Substitutions in a minibinder against a HEAT repeat domain-containing protein

The target is a HEAT repeat domain-containing protein from Cyanophyceae, possibly a single domain of it.

Target sequence: MLTPSDSKLSKQQQILSAVSEEEQLKQQRIQEVLLLIDSLFQREETTFRIIIDCLYDVGSLNLINKKFPRRNLNFIMKAIARFSKPIFRVYALYWVKKNSPKLITNWLASKVKF

Starting binder sequence: MREALISFFAAFRRAFRRFAEDALRQLDDDDDDDDDDDDDEDDRRIVEESTERIERALEHFKNKMLELLRRLEAQ

Backbone model:
């Protein structure tokens, strides 16, 4: 004859299993969000390239004109900046694609409890 | 959450606009030497064109992020 405590223990295991299953569903949902955000960042590479290029163009121009107002040195520094632009673009795009989806997903997970 | 996204993009646009205005102001202040007006006009064009392009790109990406969030919140 089974005791009531055995029946209670079985019920507690069922409740713990249901909570674990609910937590697994939440983790699956977070993974789906990460994949969606990562896919968006891959699709929007052209948009990020434009942003990065514009930041570089105005930023380098402003910095060079402030630091090197002399005509000859100014021209040389702008040429160096033009040469370095593709290198900056590649590095900045790599960093954005690698880091931004994780940061945004973690931020969303902390603000939204599924 | 949508409000935080909108605020971030607004702050970015404001910071970039201030940065671009500083660049244009510096070009105006350095016009005392008249040897190369073409260089200043090229620099002004770059700043103005980049400002227009980045504002359109930021608005596009903002709208894409808001669209994604709306779909996620609807689920």
């Amino acid at each position: 004859m089974l005791t009531p405590s055995d029946s209670k223990l079985s019920k507690q295991q069922q409740i713990l299993s249901a909570v674990s299953e609910e937590e697994q569903l939440k983790q699956q949902r977070i993974q789906e969000v990460l994949l969606l955000i990562d896919s968006l960042f891959q699709r929007e590479e052209t948009t990020f390239r434009i942003i990065i290029d514009c930041l570089y163009d105005v930023g380098s121009l402003n910095l060079i004109n402030k630091k090197f107002p002399r005509r000859n040195l100014n021209f040389i520094m702008k040429a160096i900046a033009r040469f370095s632009k593709p290198i900056f673009r590649v590095y900045a795009l790599y960093w954005v694609k690698k880091n931004s989806p994780k940061l945004i997903t973690n931020w969303l997970a902390s603000k939204v409890k599924f | 959450m949508r409000e935080a996204l909108i605020s971030f993009f607004a702050a970015f646009r404001r910071a970039f606009r201030r940065f671009a205005e500083d660049a244009l102001r510096q070009l105006d202040d350095d016009d005392d030497d008249d040897d190369d007006d073409d260089d200043d006009e090229d620099d002004r064009r770059i700043v103005e064109e980049s400002t227009e392009r980045i504002e359109r790109a930021l608005e596009h990406f903002k709208n894409k992020m808001l669209e994604l969030l709306r779909r996620l919140e609807a689920q």

Every structure and every effect on binding described here is a computer prediction, not a measurement.

Step 1. F61L leaves the predicted ranking about level with the starting design, which remains the parent, the design on which the next substitution is made. In the binder's second helix, Phe61 lies against the target's Leu40, Phe41 and Phe48. The smaller leucine keeps only Phe48, so in this background a hydrophobic side chain with less reach appears to suffice.

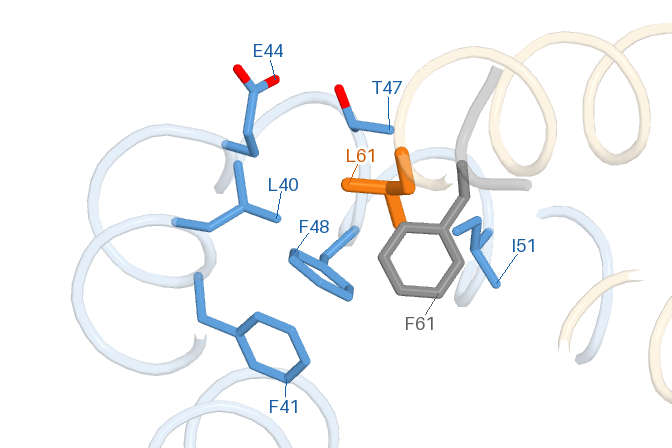
F61L beside target Leu40, Phe41 and Phe48, with the old side chain in gray, the new one in orange and the target's residues in blue. These views use one predicted model apiece and draw its polar contacts as dashes; the text follows the consensus of the predictions, so the two can differ.

Step 2. F8M outperforms the parent in silico and is carried forward. Phe8, in the binder's first helix, has no stable partner, whereas Met8 rests against the target's Trp107. A flexible methionine can plausibly fit along the indole where a rigid phenyl ring cannot. The binder's Met1 also gains target Phe114, and its Met65 gains target Ile37.

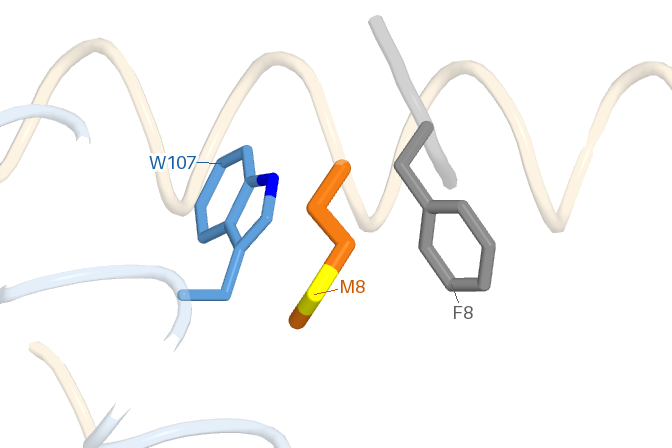
F8M with target Trp107.

Step 3. D29E makes no appreciable difference to the prediction, and the parent stays. At this position, at the end of the binder's first helix, neither acid holds a contact with the target.

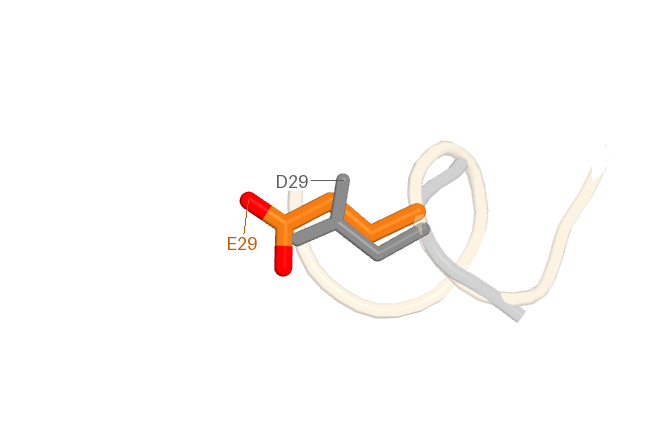
D29E, with no target residue near enough to draw.

Step 4. With S7E, A23Q, S50N and A74H together, the binder is more likely to bind, by the model, and becomes the parent. Asn50 keeps the serine's contact with target Cys54 and extends to Val58, while Gln23 sits against target Asn62 as the alanine does. Binder positions 7 and 74 make no lasting contact before or after. Elsewhere, the binder's Asp43 gains a hydrogen bond to target Asn65, while its Gln26 and Met65 lose target Lys66 and Ile37, respectively. The longer amides may fill the interface better, but no single substitution can be credited.

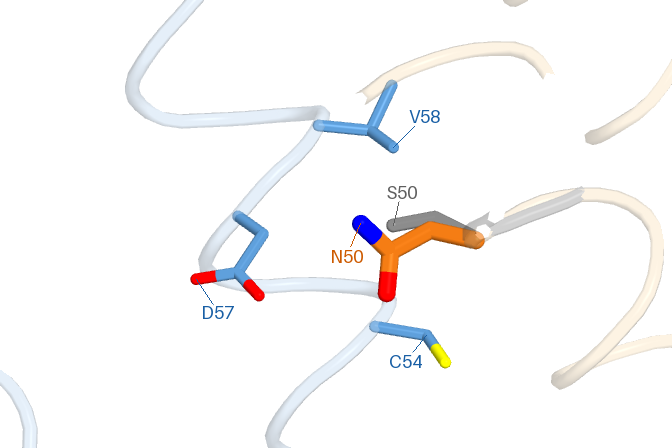
S50N with target Cys54, Asp57 and Val58.

Step 5. F16Y with K64Q ranks far worse, and the pair is dropped. The binder's Phe16 covers target Leu55 and Val58, but tyrosine retains only Leu55. Gln64 still meets target Leu40, though without the lysine's charge. Binder Asn50 trades target Val58 for a hydrogen bond to Asp57, and binder Phe61 loses target Glu44. A hydroxyl may be poorly accommodated on the hydrophobic surface around Val58, although its cost cannot be separated from that of K64Q.

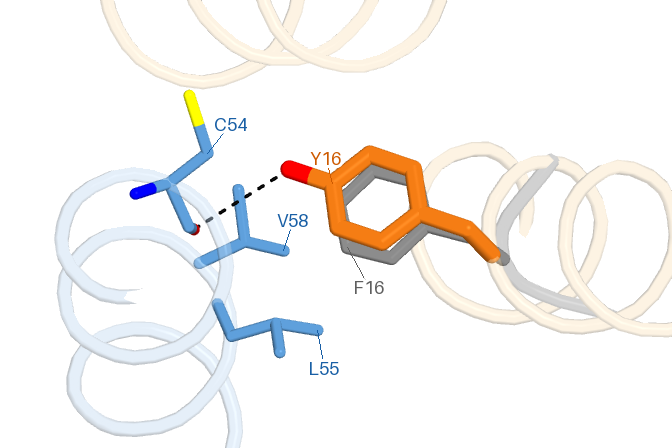
F16Y with target Cys54, Leu55 and Val58.

Step 6. The predicted effect of M8L plus F19L is neutral, so the parent is unchanged. Leu8 preserves the contact with target Trp107, suggesting that another aliphatic side chain can serve there. Leu19 holds target Val58 and Asn62 but lacks the ring's reach to Gly59. The binder's Gln23 and Gln26 form hydrogen bonds to the target backbone at Asn62 and Asn65, respectively, which may offset the reduced packing.

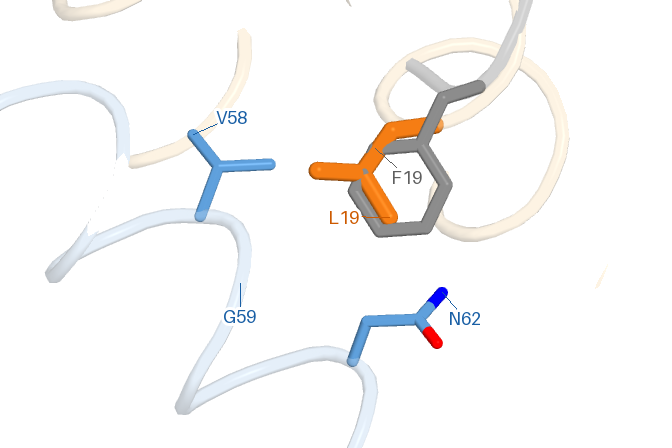
F19L with target Val58, Gly59 and Asn62.

Step 7. L27I and F61W together underperform by a wide margin in silico and are not kept. The binder's Leu27 only grazes target Asn65, and isoleucine has no regular contact. Trp61 retains target Leu40, Phe41 and Phe48, exchanging Glu44 for Thr47. These modest shifts do not explain so large a drop. The indole may be too bulky for the site, or the beta-branched isoleucine may suit the first helix poorly.

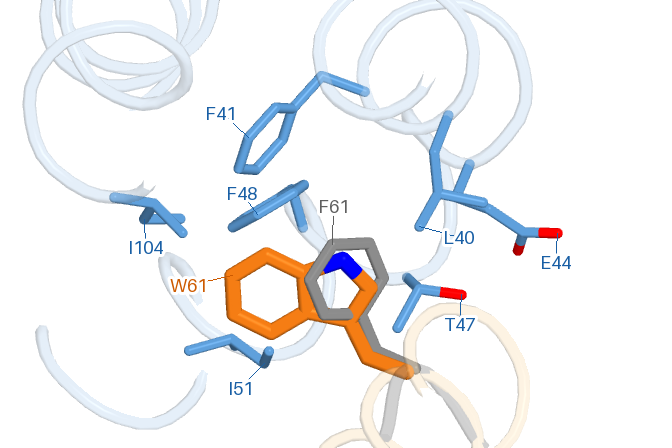
F61W among target Leu40, Phe41, Glu44, Thr47 and Phe48.

Step 8. The combination of M8F, Q23V, K64E and H74A is expected to hurt, and the parent stands. Restoring Phe8 forfeits target Trp107, and the binder's Met1 loses target Phe114, reversing gains from step 2. Glu64 stays on target Leu40 and forms a salt bridge with Arg43, but also brings its negative charge close to Glu44. Val23 still touches target Asn62, and binder position 74 remains out of contact. Lost packing and charge repulsion are both plausible causes.

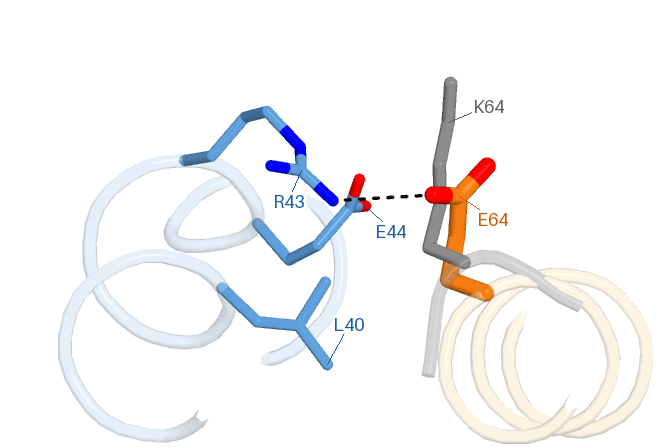
K64E with target Leu40, Arg43 and Glu44.

Step 9. I54V has a negative predicted effect and is set aside. In the binder's second helix, Ile54 spans target Ile51, Cys54 and Leu55, while valine, one carbon shorter, reaches only Cys54. Binder Leu58 picks up target Ile51, and binder Asn50 again swaps target Val58 for Asp57, without making up the loss. Since this substitution is made alone, it is good evidence that the modelled interface benefits from isoleucine's full length.

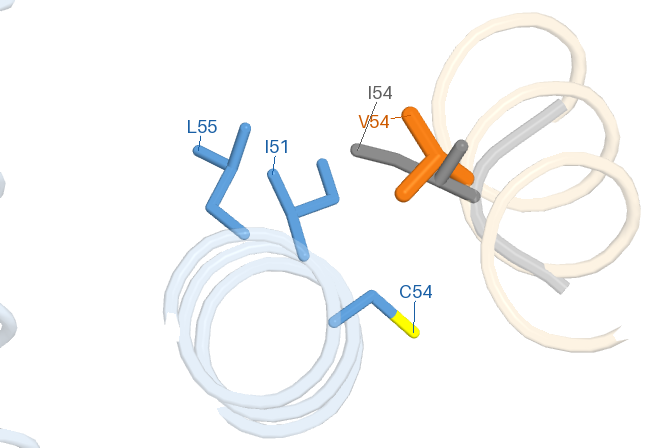
I54V with target Ile51, Cys54 and Leu55.

Step 10. D36R with L72K ranks better, and this design takes over as the parent. Near the end of the binder's second helix, Lys72 keeps the leucine's contact with target Leu36 and adds packing and a salt bridge with Glu32. Lysine suits such a boundary, offering a hydrocarbon stem to one neighbour and a charged tip to the other. Arg36 gives up the aspartate's salt bridge with target Arg71 and instead donates a hydrogen bond to the backbone of target Pro69. The gain belongs to the pair, as neither is tested alone.

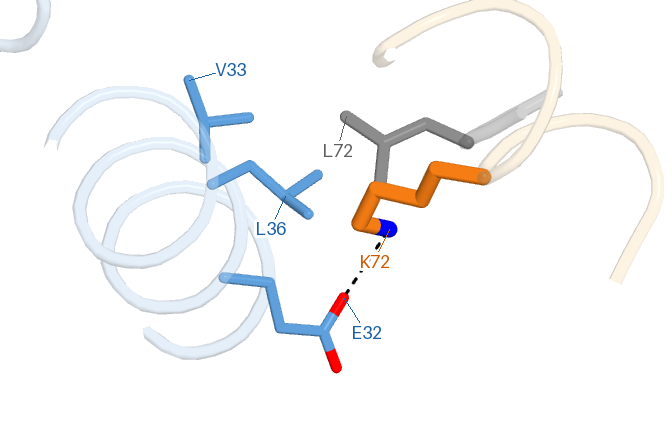
L72K with target Glu32, Val33 and Leu36.

Step 11. F61L, applied to this newer parent, makes the binder less likely to bind, by the model, and is not adopted. Leucine keeps target Leu40, Glu44 and Phe48, loses Phe41 and adds Thr47 and Ile51. Other contacts disappear: binder Ala4 with target Trp107, binder Ala57 with target Ile50, and binder Lys64 with target Leu40. The helices may settle differently around the smaller side chain. Because the same substitution is neutral in step 1, its cost seems to depend on the rest of the binder.

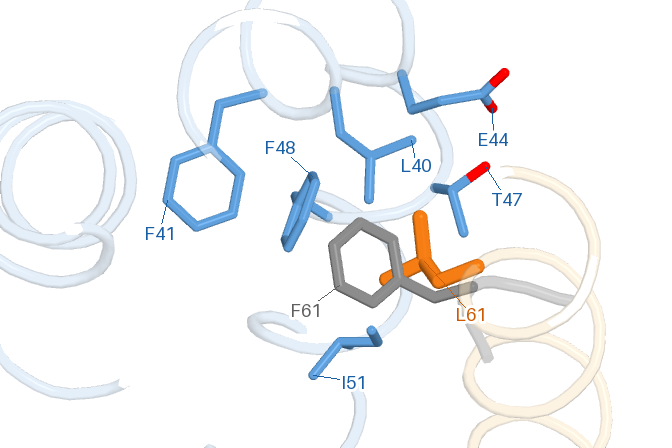
F61L with target Leu40, Phe41, Glu44, Thr47, Phe48 and Ile51.

Step 12. M1W, M8I, N50M and L68D have a strongly negative predicted effect and are discarded. The model cannot place this binder with confidence, so no new contacts can be read. In the parent, Met1 lies on target Leu108 and Phe114, Met8 on target Ile104 and Trp107, Asn50 on target Cys54, and Leu68 on target Leu36. An aspartate facing that leucine is a reasonable suspect, since charge is costly to bury, but any of the four could contribute.

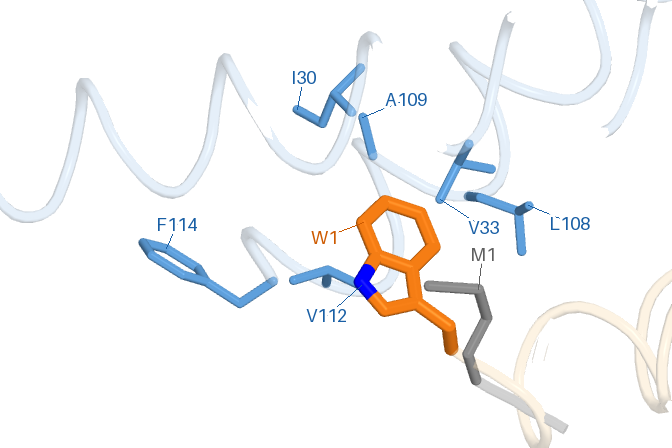
M1W with target Val33, Leu108, Val112 and Phe114.

Step 13. D29E with D30E performs much like the parent in silico, and the parent is retained. Both positions belong to the binder's acidic stretch between the helices, and neither engages the target before or after. The hydrogen bond from binder Arg36 to target Pro69 vanishes at no evident cost, suggesting that it carries little weight.

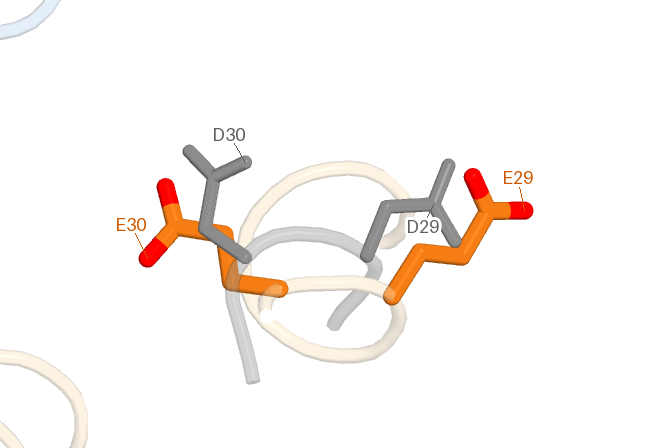
D29E and D30E, with no target residue within drawing range.

Step 14. D29E alone is expected neither to help nor to hurt, and is not carried forward. As in step 3, lengthening this binder side chain preserves its charge and brings it no partner on the target.

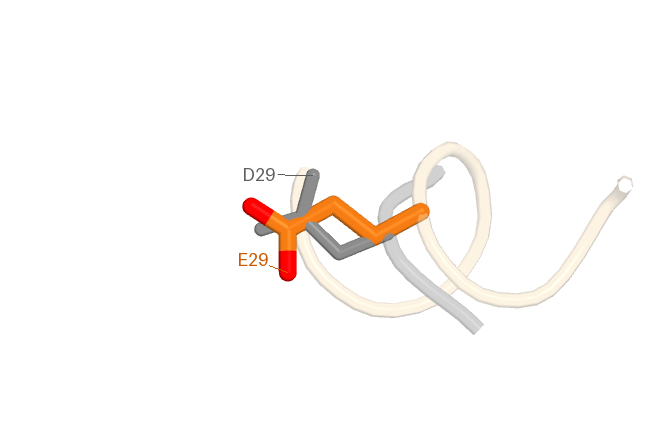
D29E, shown without target residues because none lies close enough.

Step 15. D33E ranks about the same as the parent, which stays in place. Neither aspartate nor glutamate at this position in the binder's loop has a steady hold on the target, consistent with the indifference to other such swaps in the acidic stretch.

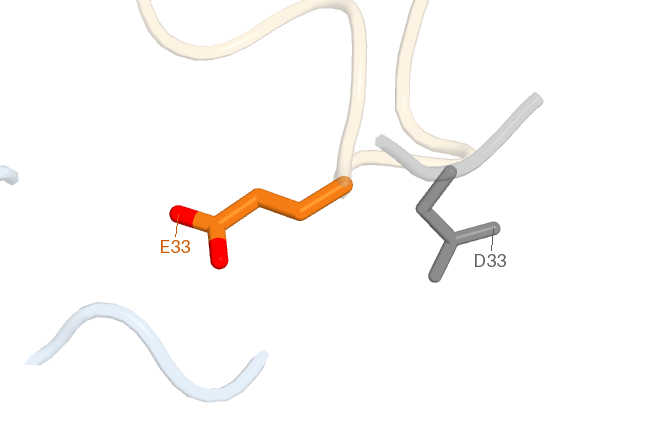
D33E, with the old binder laid onto the new pose and no target residue near enough to draw.

Step 16. D43Y is expected to hurt severely and is rejected. The binder's Asp43 lies against target Leu61, hydrogen-bonds to Asn65 and forms a salt bridge with Lys78. Tyrosine touches Leu61 and Asn62 but makes neither polar interaction. The first helix also loosens, with binder Phe12, Phe16 and Phe19 losing target Leu55, Val58 and Gly59, respectively. This lone substitution suggests that the small acid helps seat both helices.

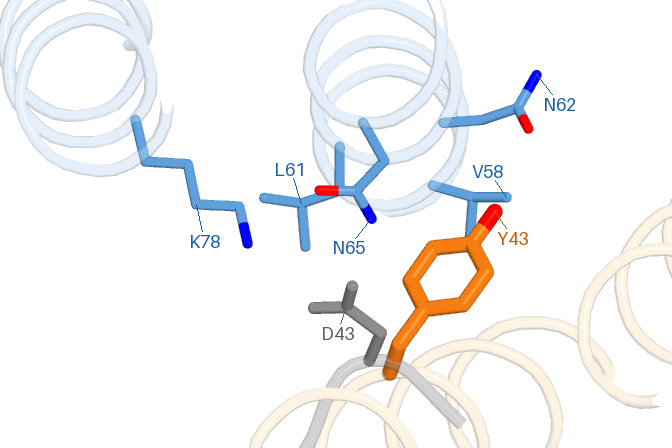
D43Y with target Leu61, Asn62, Asn65 and Lys78.

Step 17. The binder carrying F19Y, L27I, D43N and A57G underperforms in silico and does not replace the parent. Asn43 keeps target Leu61 but loses Asn65 and Lys78, and binder Phe12 and Phe16 again let go of target Leu55 and Val58. The echo of step 16 hints that the charge at position 43 matters, beyond its size. Other causes are possible: Tyr19 keeps target Val58 but loses Gly59 and Asn62, Gly57 lacks the methyl group that rests on target Ile50 and Ile51, and Ile27 loses the leucine's faint touch on target Asn65.

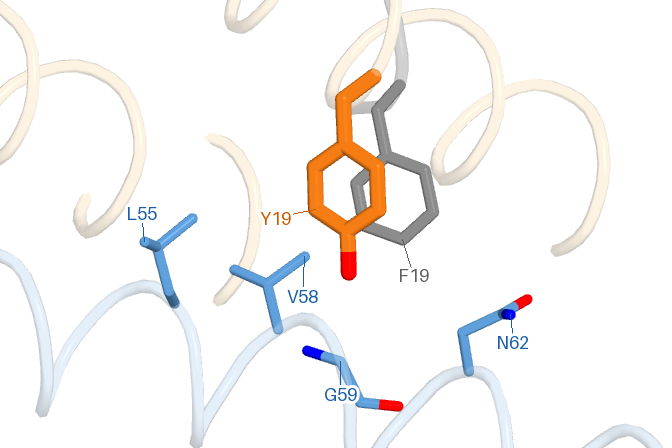
F19Y with target Leu55, Val58, Gly59 and Asn62.

Step 18. For Q23L, R53N, H60R and K64R, the predicted effect is negative, and the parent is kept. Leu23 adds target Leu61 to the existing Asn62 contact, but Asn53 merely brushes target Cys54, where the arginine packs. Arg60 loses the histidine's hydrogen bond to target Glu44 and most of its contact with Thr47. Arg64 forms a salt bridge with Glu44 while leaving target Leu40. The new interactions apparently fail to repay the lost ones, though the blame cannot be divided.

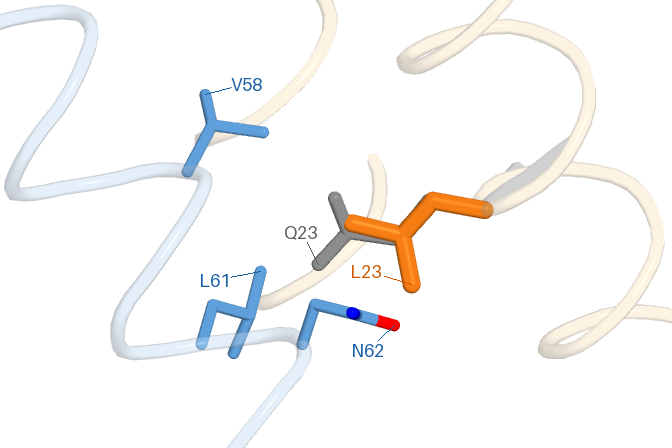
Q23L with target Val58, Leu61 and Asn62.

The best design overall comes from step 10 and carries S7E, F8M, A23Q, D36R, S50N, L72K and A74H. It ranks far better than the starting binder, and its interface is predicted with confidence.

Final binder sequence: MREALIEMFAAFRRAFRRFAEDQLRQLDDDDDDDDRDDDDEDDRRIVEENTERIERALEHFKNKMLELLRRKEHQ

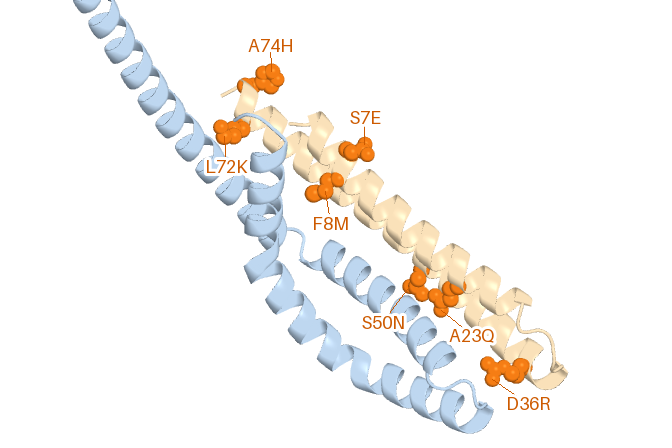
The whole final complex, with the target in pale blue, the binder in pale orange and side chains that differ from the start as orange spheres.

Against this target, the predictions favor well-fitted hydrophobic side chains along both binder helices. In the first, methionine at position 8 suits target Ile104 and Trp107. Leucine appears tolerable there, while phenylalanine fails to engage. Binder Phe12, Phe16 and Phe19 cover the target surface from Leu55 to Asn62. In the second helix, the model prefers isoleucine to valine at position 54, against target Ile51, Cys54 and Leu55, and phenylalanine is the safest choice at position 61, against target Leu40, Phe41 and Phe48.

Among polar residues, the strongest case is for binder Asp43, paired with target Asn65 and Lys78. The favored design also has Lys72 by target Glu32 and Leu36, His60 by target Glu44, Lys64 on target Leu40, Asn50 on target Cys54 and Gln23 on target Asn62, though none of these is tested singly.

The predictions most clearly discourage shortening binder Ile54 or replacing Asp43 with a bulky neutral ring. Grouped substitutions add weaker warnings against tyrosine at binder positions 16 and 19, tryptophan at 61, glycine at 57 and acids at 64 and 68. Exchanging aspartate for glutamate at binder positions 29, 30 and 33 offers no predicted benefit.